# Side-chain swaps in a minibinder against a Streptomyces antibiotic biosynthesis monooxygenase

Target sequence: MSLQIVRFSAAVDSAAELRDCLTSVFTALEAASTTGLAYTAYASESGTDFILALELTAPTTNPLLALPEAQRRRDAISRAAGGLIAPTPEPFTIVGSYTS

Starting binder sequence: SNNMTFEELVAEAKELQARIDALYDGGKVPLADVFDLFADLREIKEELKNLLEAKDPEEKREIRRRIVAKIRALKKKIAALE

A model of the two together, with the target as the first chain:
């Protein structure tokens, strides 16, 4: 099980397009009944700061890559972040979790 | 040491990202190795930001030298995994 996080700030005029691309990814994941991952997208209250969390059950396989929506999402992130290079995933270890 | 422009350094970093993305997408390289490459790329990104913001010519020259060295090192790491 691995967790990877992508975080970035989006240009205000690109944030809506990015949210639409992300919504399309979640719709496609549901339609395909995709397994082997947990994927969550967060936006700040201002709507411009994003955190994308991907948990994978296999250390080398990413089921998102089977979806054309995932490539569109990568392109939309690159446009929205606008930086010198596109945001990159960072690995995290889960220290703990609690749900009730 | 090479007299690369800021734009040329950015283009190099983008090319390296595309190569790392290909390793990530290919699914044949352990993710730990891919994440190490992405960490190196983020260091280059930070130095490019530092170069853009620096005003002192001597500081710019030192930052540029570090970026070139980091790019060379990352190219070798990527090639070893391709």

None of these binders has been made or assayed, so every structure and binding effect is a prediction.

## Q17Y/F35Y

Placing tyrosine in both helix 1 and helix 2 of the binder, Q17Y/F35Y ranks worse than the starting sequence. Binder Gln17 hydrogen-bonds to the backbone of target Ala86, whereas Tyr17 lies against Ile85, Ala86 and Thr88 without that bond. Binder Tyr35 gains a hydrogen bond to target Gln4 but loses the contact Phe35 has with Pro89. Either swap could be responsible, and the starting design remains the parent sequence.

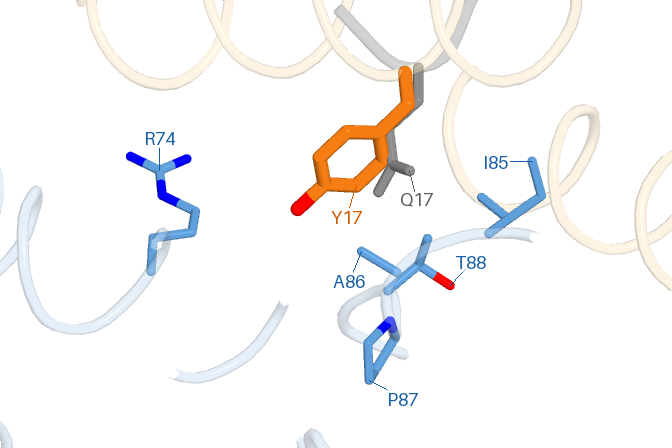
Q17Y near target Ile85, Ala86 and Thr88, with the old side chain in gray, the new one in orange and target residues in blue. Dashes in these pictures mark polar contacts in a single prediction; some don't hold up in repeat predictions, and the text doesn't count them.

## L41P/L48V

With L41P/L48V in helix 2, computed binding goes down sharply. In the parent sequence, Leu41 rests on target Ile85 and Leu48 grazes target Leu84. The variant cannot be placed reliably on the target, so its contacts are unknown. Proline lacks the backbone NH that a helix needs, making distortion of helix 2 a plausible cause.

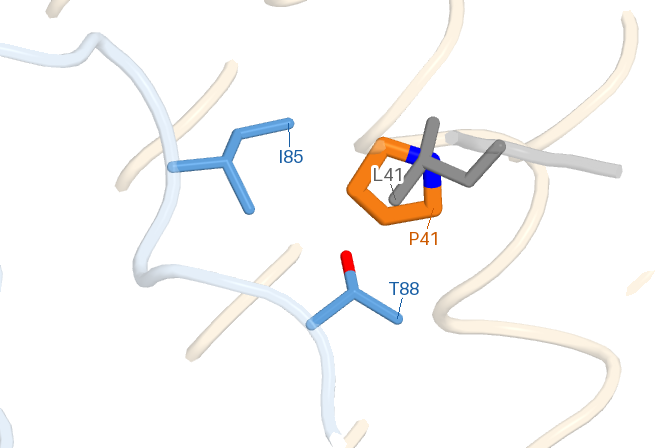
L41P beside target Ile85 and Thr88.

## A13I/P30G

The pair A13I/P30G is expected to hurt. In helix 1, binder Ile13 meets target Ile85 just as alanine does, but binder Leu41 loses its own contact with Ile85, perhaps through crowding. In the binder's loop, Gly30 gives up proline's light contact with target Thr60 and probably adds flexibility. A new hydrogen bond from binder Lys45 to the backbone of target Ala86 does not compensate.

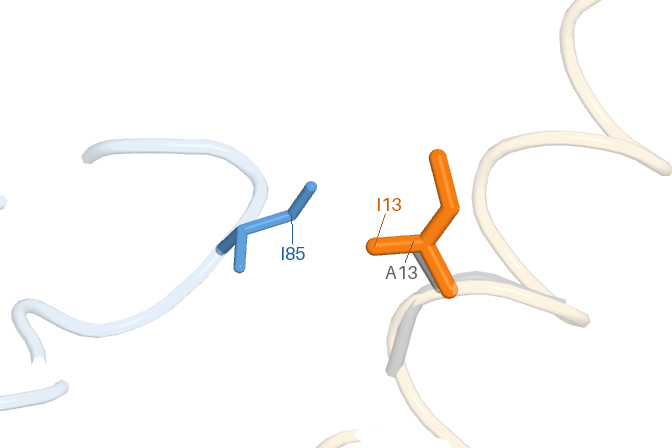
A13I next to target Ile85.

## D25P/P30A

Predicted affinity is much lower for D25P/P30A. Binder Asp25, in helix 1, touches target Leu65 and forms a salt bridge with target Arg74. Pro25 keeps only the Leu65 contact and may strain the helix. Binder Asp21 takes over the salt bridge, but Tyr24 loses its hydrogen bond to target Asn62, and Ala30 in the loop makes no lasting contact.

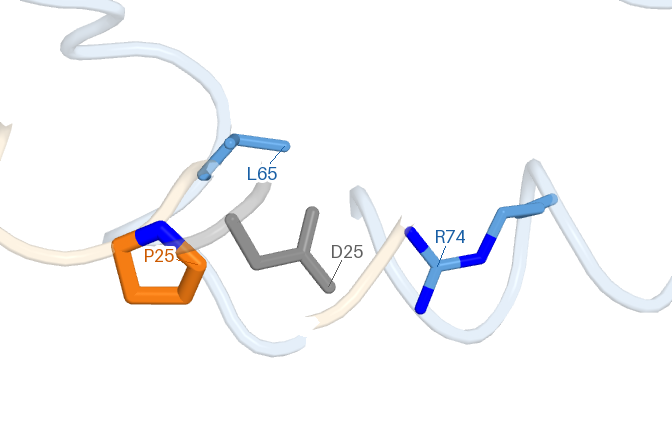
D25P with target Leu65 and Arg74.

## F35Y/L41A

The helix 2 variant F35Y/L41A is computed to be unfavorable. Binder Tyr35 again trades contact with target Pro89 for a hydrogen bond to Gln4. Binder Ala41 appears too short to reach target Ile85, which removes a hydrophobic contact. Helix 1 is affected too, as Gln17 releases target Ala86 and Asp25 leaves target Leu65.

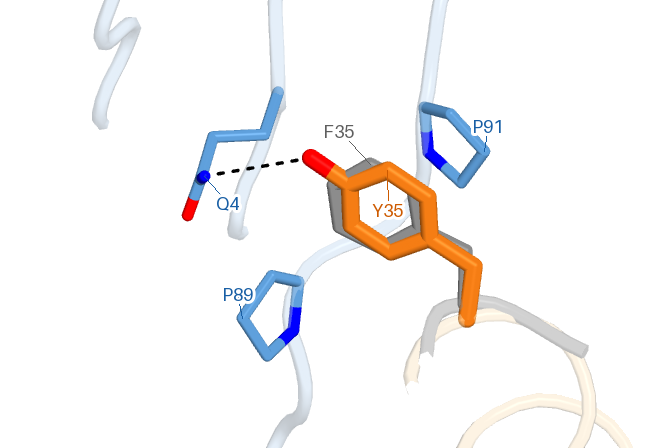
F35Y among target Gln4, Pro89 and Pro91.

## V29S/R42L

V29S/R42L ranks far worse than the parent sequence. From helix 2, binder Arg42 hydrogen-bonds to target Thr88 and the backbone of Pro89 while lying along Glu90. Leucine's side chain cannot donate hydrogen bonds, and it keeps none of these contacts. The loop swap removes only a glancing contact with target Thr60, so the lost arginine is the likelier cause.

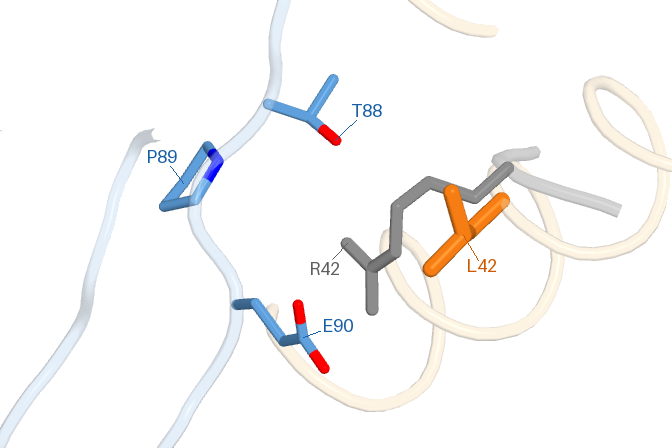
R42L opposite target Thr88, Pro89 and Glu90.

## D21N/G27P

With D21N/G27P, computed binding goes up. In helix 1, binder Asp21 scarcely reaches target Arg74, whereas neutral Asn21 settles against it. Binder Tyr24 gains contact with target Pro89 while losing its bond to Asn62. Pro27 has no stable contact with the target, though it may stiffen the binder's loop. The two contributions cannot be separated, and both swaps enter the parent sequence.

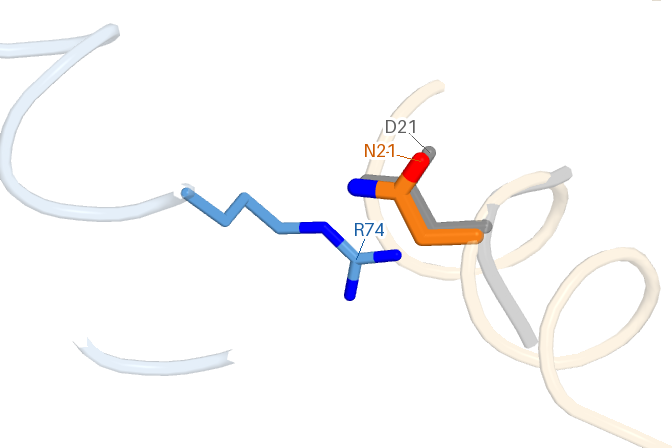
D21N beside target Arg74.

## Q17L/F35Y

Predicted affinity is essentially unchanged by Q17L/F35Y. Binder Leu17 loses the hydrogen bond to target Ala86 and only skims that loop, while Leu41 leaves target Ile85. New hydrogen bonds from binder Tyr35 to target Gln4 and from binder Tyr24 to target Asn62 may offset the losses. Tyrosine at 35 thus seems tolerable in this setting, but neither swap is kept.

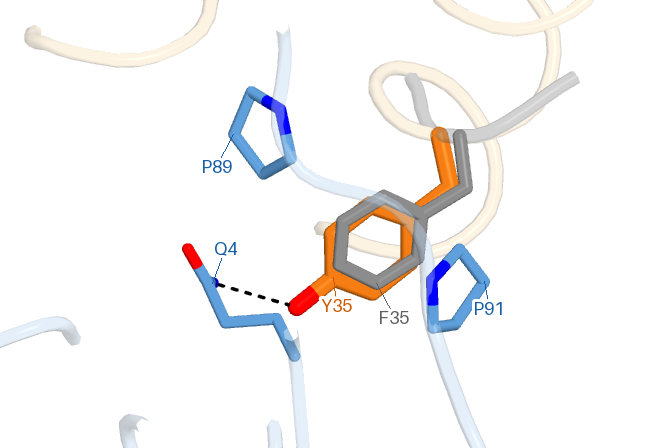
F35Y facing target Gln4, Pro89 and Pro91.

## F35L/R42K

Together, the helix 2 swaps F35L/R42K are expected to hurt. Binder Leu35 retains all three of phenylalanine's target partners: Gln4, Pro89 and Pro91. Binder Lys42 forms a salt bridge with target Glu90 but lacks arginine's hydrogen bonds to Thr88 and Pro89, and binder Tyr24 also loses Pro89. Positive charge alone may be insufficient at 42, although the smaller side chain at 35 could share the cost.

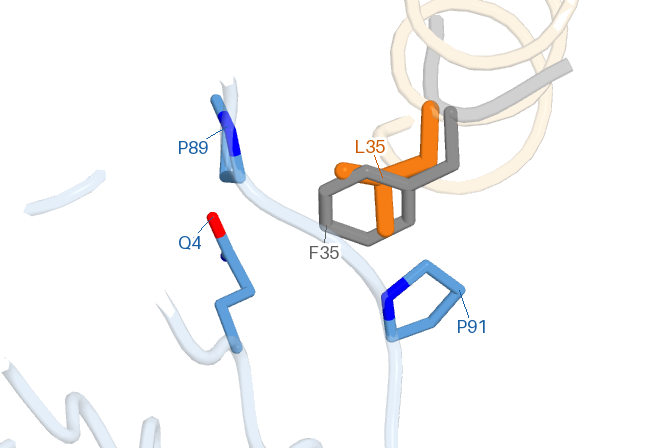
F35L with target Gln4, Pro89 and Pro91.

## Y24N/F38H

Y24N/F38H is computed to be strongly unfavorable. Binder Tyr24 reaches from helix 1 to hydrogen-bond with target Gln4 and lean on Gln4 and Pro89. The much shorter Asn24 merely brushes target Leu65 and Arg74. In helix 2, His38 still meets target Thr88 and Pro89, though with a smaller, more polar ring. The contacts point mainly to the lost tyrosine, without isolating it.

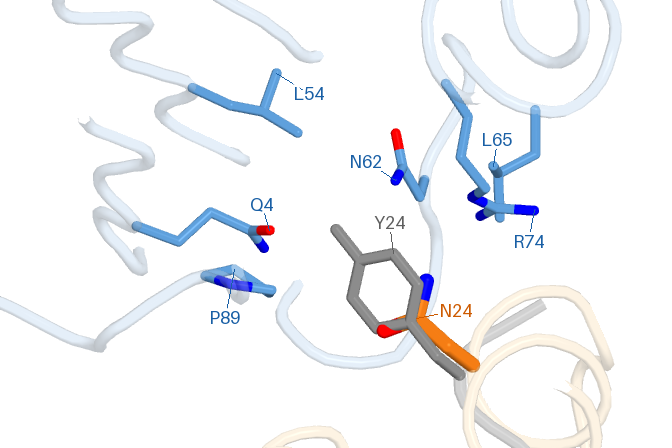
Y24N amid target residues including Gln4, Leu65, Arg74 and Pro89.

## F35S/F38T

Computed binding goes down steeply with F35S/F38T. In the parent sequence, these two helix 2 phenylalanines together cover target Gln4, Thr88, Pro89 and Pro91. No dependable bound structure emerges for the variant. Aromatic rings fit well against proline rings, and small hydroxyl-bearing side chains probably cannot replace that broad nonpolar surface.

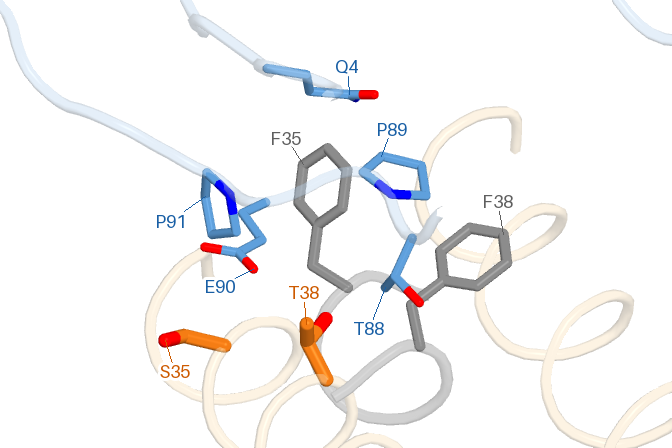
F35S and F38T near target Gln4 and the stretch from Thr88 to Pro91.

## A13Y/K14M

The adjacent helix 1 swaps A13Y/K14M give a much lower predicted affinity. Binder Tyr13 still touches target Ile85, and Met14, like the lysine it replaces, hardly engages the target. Binder Val10 gains contact with target Leu84, but Leu41 loses target Ile85, Lys45 loses its hydrogen bond to that residue's backbone, and Gln17 no longer rests on target Ala86. A bulky ring at 13 may disturb the fit of this target loop.

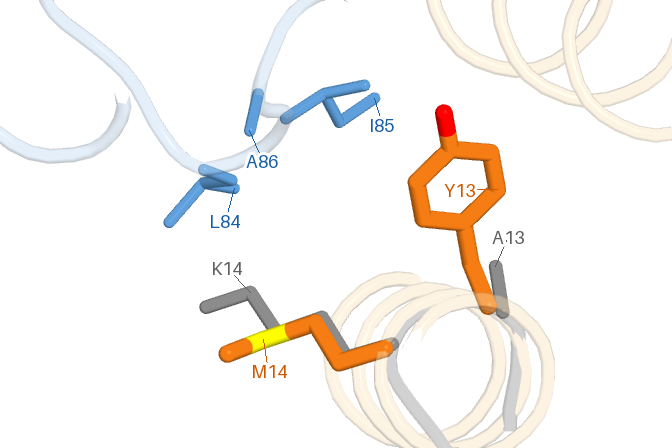
A13Y and K14M alongside target Leu84, Ile85 and Ala86.

## A13K/K45R

A13K/K45R ranks worse than the parent sequence. Binder Lys13 contacts target Leu84 and Ile85 and adds a hydrogen bond to the Leu84 backbone. In helix 2, Arg45 stays against target Ile85 but loses the backbone hydrogen bond that Lys45 makes. That loss may outweigh the gain, or position 13 may again suit a larger side chain poorly.

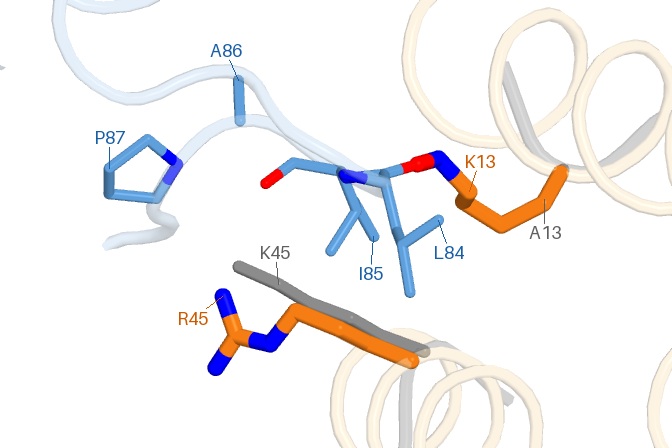
A13K and K45R around the target segment from Leu84 to Pro87.

## K14R/L52Q

K14R/L52Q is computed to be favorable. Where binder Lys14 only grazes the target, Arg14 hydrogen-bonds to the backbones of target Gly83 and Leu84. Its guanidinium group carries several donors, which probably suits neighboring carbonyls in a loop. In helix 2, Gln52 adds a faint contact with target Leu84. Arg14 looks the likelier contributor, but it is not tested alone, and both swaps join the parent sequence.

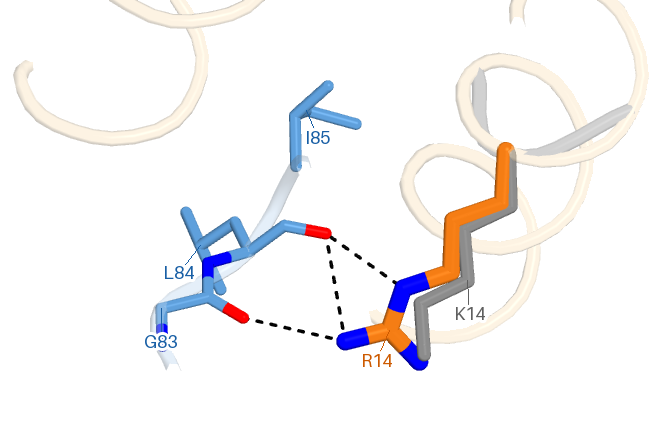
K14R next to target Gly83, Leu84 and Ile85.

## V10W/K45I

V10W/K45I is expected to hurt considerably. In helix 1, binder Trp10 covers target Leu84 and Ile85, where valine hardly reaches Leu84. Binder Ile45, however, touches Ile85 without lysine's hydrogen bond to its backbone. Binder Arg14 also loses its bond to target Gly83, and Leu41 leaves target Ile85. Extra hydrophobic bulk seems a poor exchange for these interactions.

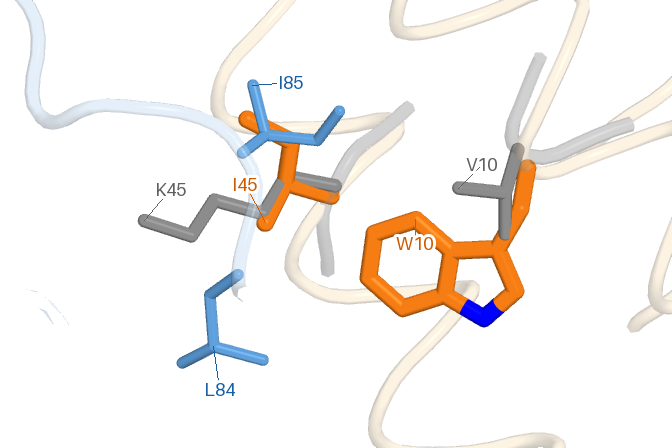
V10W and K45I with target Leu84 and Ile85.

## Q17H/K49E

Predicted affinity is higher with Q17H/K49E. Binder His17 gives up the hydrogen bond to target Ala86 and instead lies across Ile85, Ala86 and Thr88. Tyr17 has the same partners in a variant that ranks worse, so these contacts alone do not explain the gain. Binder position 49, in helix 2, stays at the fringe of target Leu84, and its charge reversal may act at longer range or within the binder. Both swaps are carried forward.

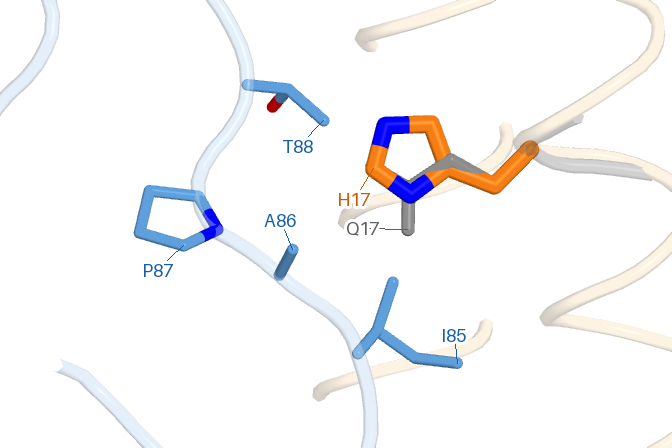
Q17H beside the target segment from Ile85 to Thr88.

## R14K/F38D

The variant R14K/F38D ranks far worse. Returning binder position 14 to lysine removes the hydrogen bonds to target Gly83 and Leu84. Binder Asp38 loses target Thr88 and sets a charge against nonpolar Pro89, which is probably costly. Binder Tyr24 also detaches from target Gln4 and Pro89, while Leu31 gains contacts from target Thr60 to Asn62, suggesting that the binder shifts.

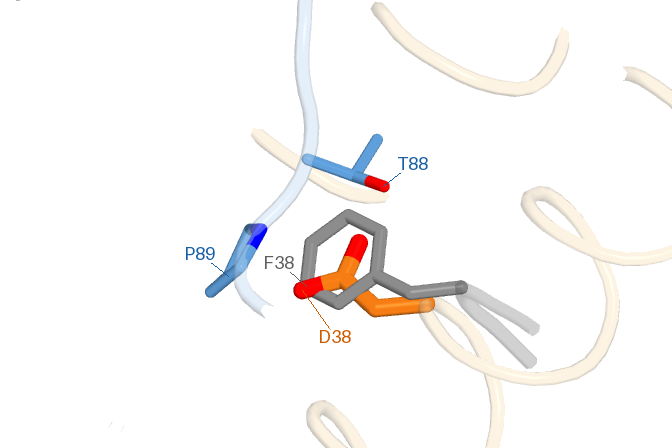
F38D opposite target Thr88 and Pro89.

## R42K/E49K

For R42K/E49K, computed binding goes down by a wide margin. Binder Lys42 again exchanges the hydrogen bonds to target Thr88 and Pro89 for a salt bridge with Glu90. Binder position 49 remains only marginally in touch with target Leu84. The pattern supports a preference for arginine at 42, although restoring the positive charge at 49 may add to the penalty.

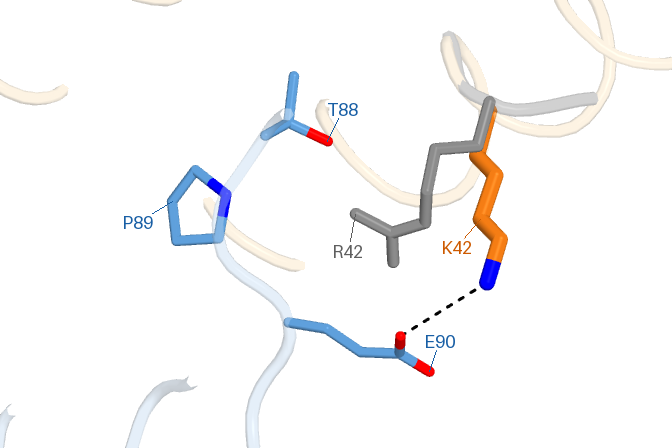
R42K near target Thr88, Pro89 and Glu90.

## The resulting design and what the target favors

The best design carries K14R/Q17H/D21N/G27P/K49E/L52Q. It ranks far better than the start, and its interface is predicted with confidence.

Final binder sequence: SNNMTFEELVAEARELHARINALYDGPKVPLADVFDLFADLREIKEELENLQEAKDPEEKREIRRRIVAKIRALKKKIAALE

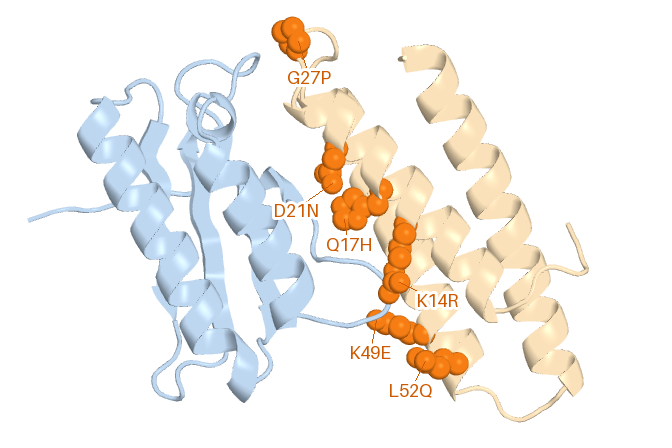
The final complex, with the target in pale blue, the binder in pale orange and side chains that differ from the start as orange spheres.

The predictions favor a binder that follows the target from Gly83 to Pro91, hydrogen-bonding to its backbone while covering its nonpolar side chains. Long donors do the bonding: binder Arg14 reaches target Gly83 and Leu84, Lys45 reaches Ile85, and Arg42 reaches Pro89 as well as the Thr88 side chain. A small Ala13, an aliphatic Leu41 and the compact ring of His17 surround target Ile85, while binder Phe6 and Gln52 meet target Leu84.

The favored binder also gathers aromatic Tyr24, Phe35 and Phe38 around target Pro89, with Tyr24 hydrogen-bonded to target Gln4. Polar Asn21 and acidic Asp25 engage target Arg74.

Because the swaps come in pairs, each single-position preference is an inference. Taken together, the predictions disfavor proline at the binder's helical positions 25 and 41, added bulk at 10 or 13, small or polar replacements for the three aromatics, and the loss of Arg42 or Lys45, even to a residue of the same charge.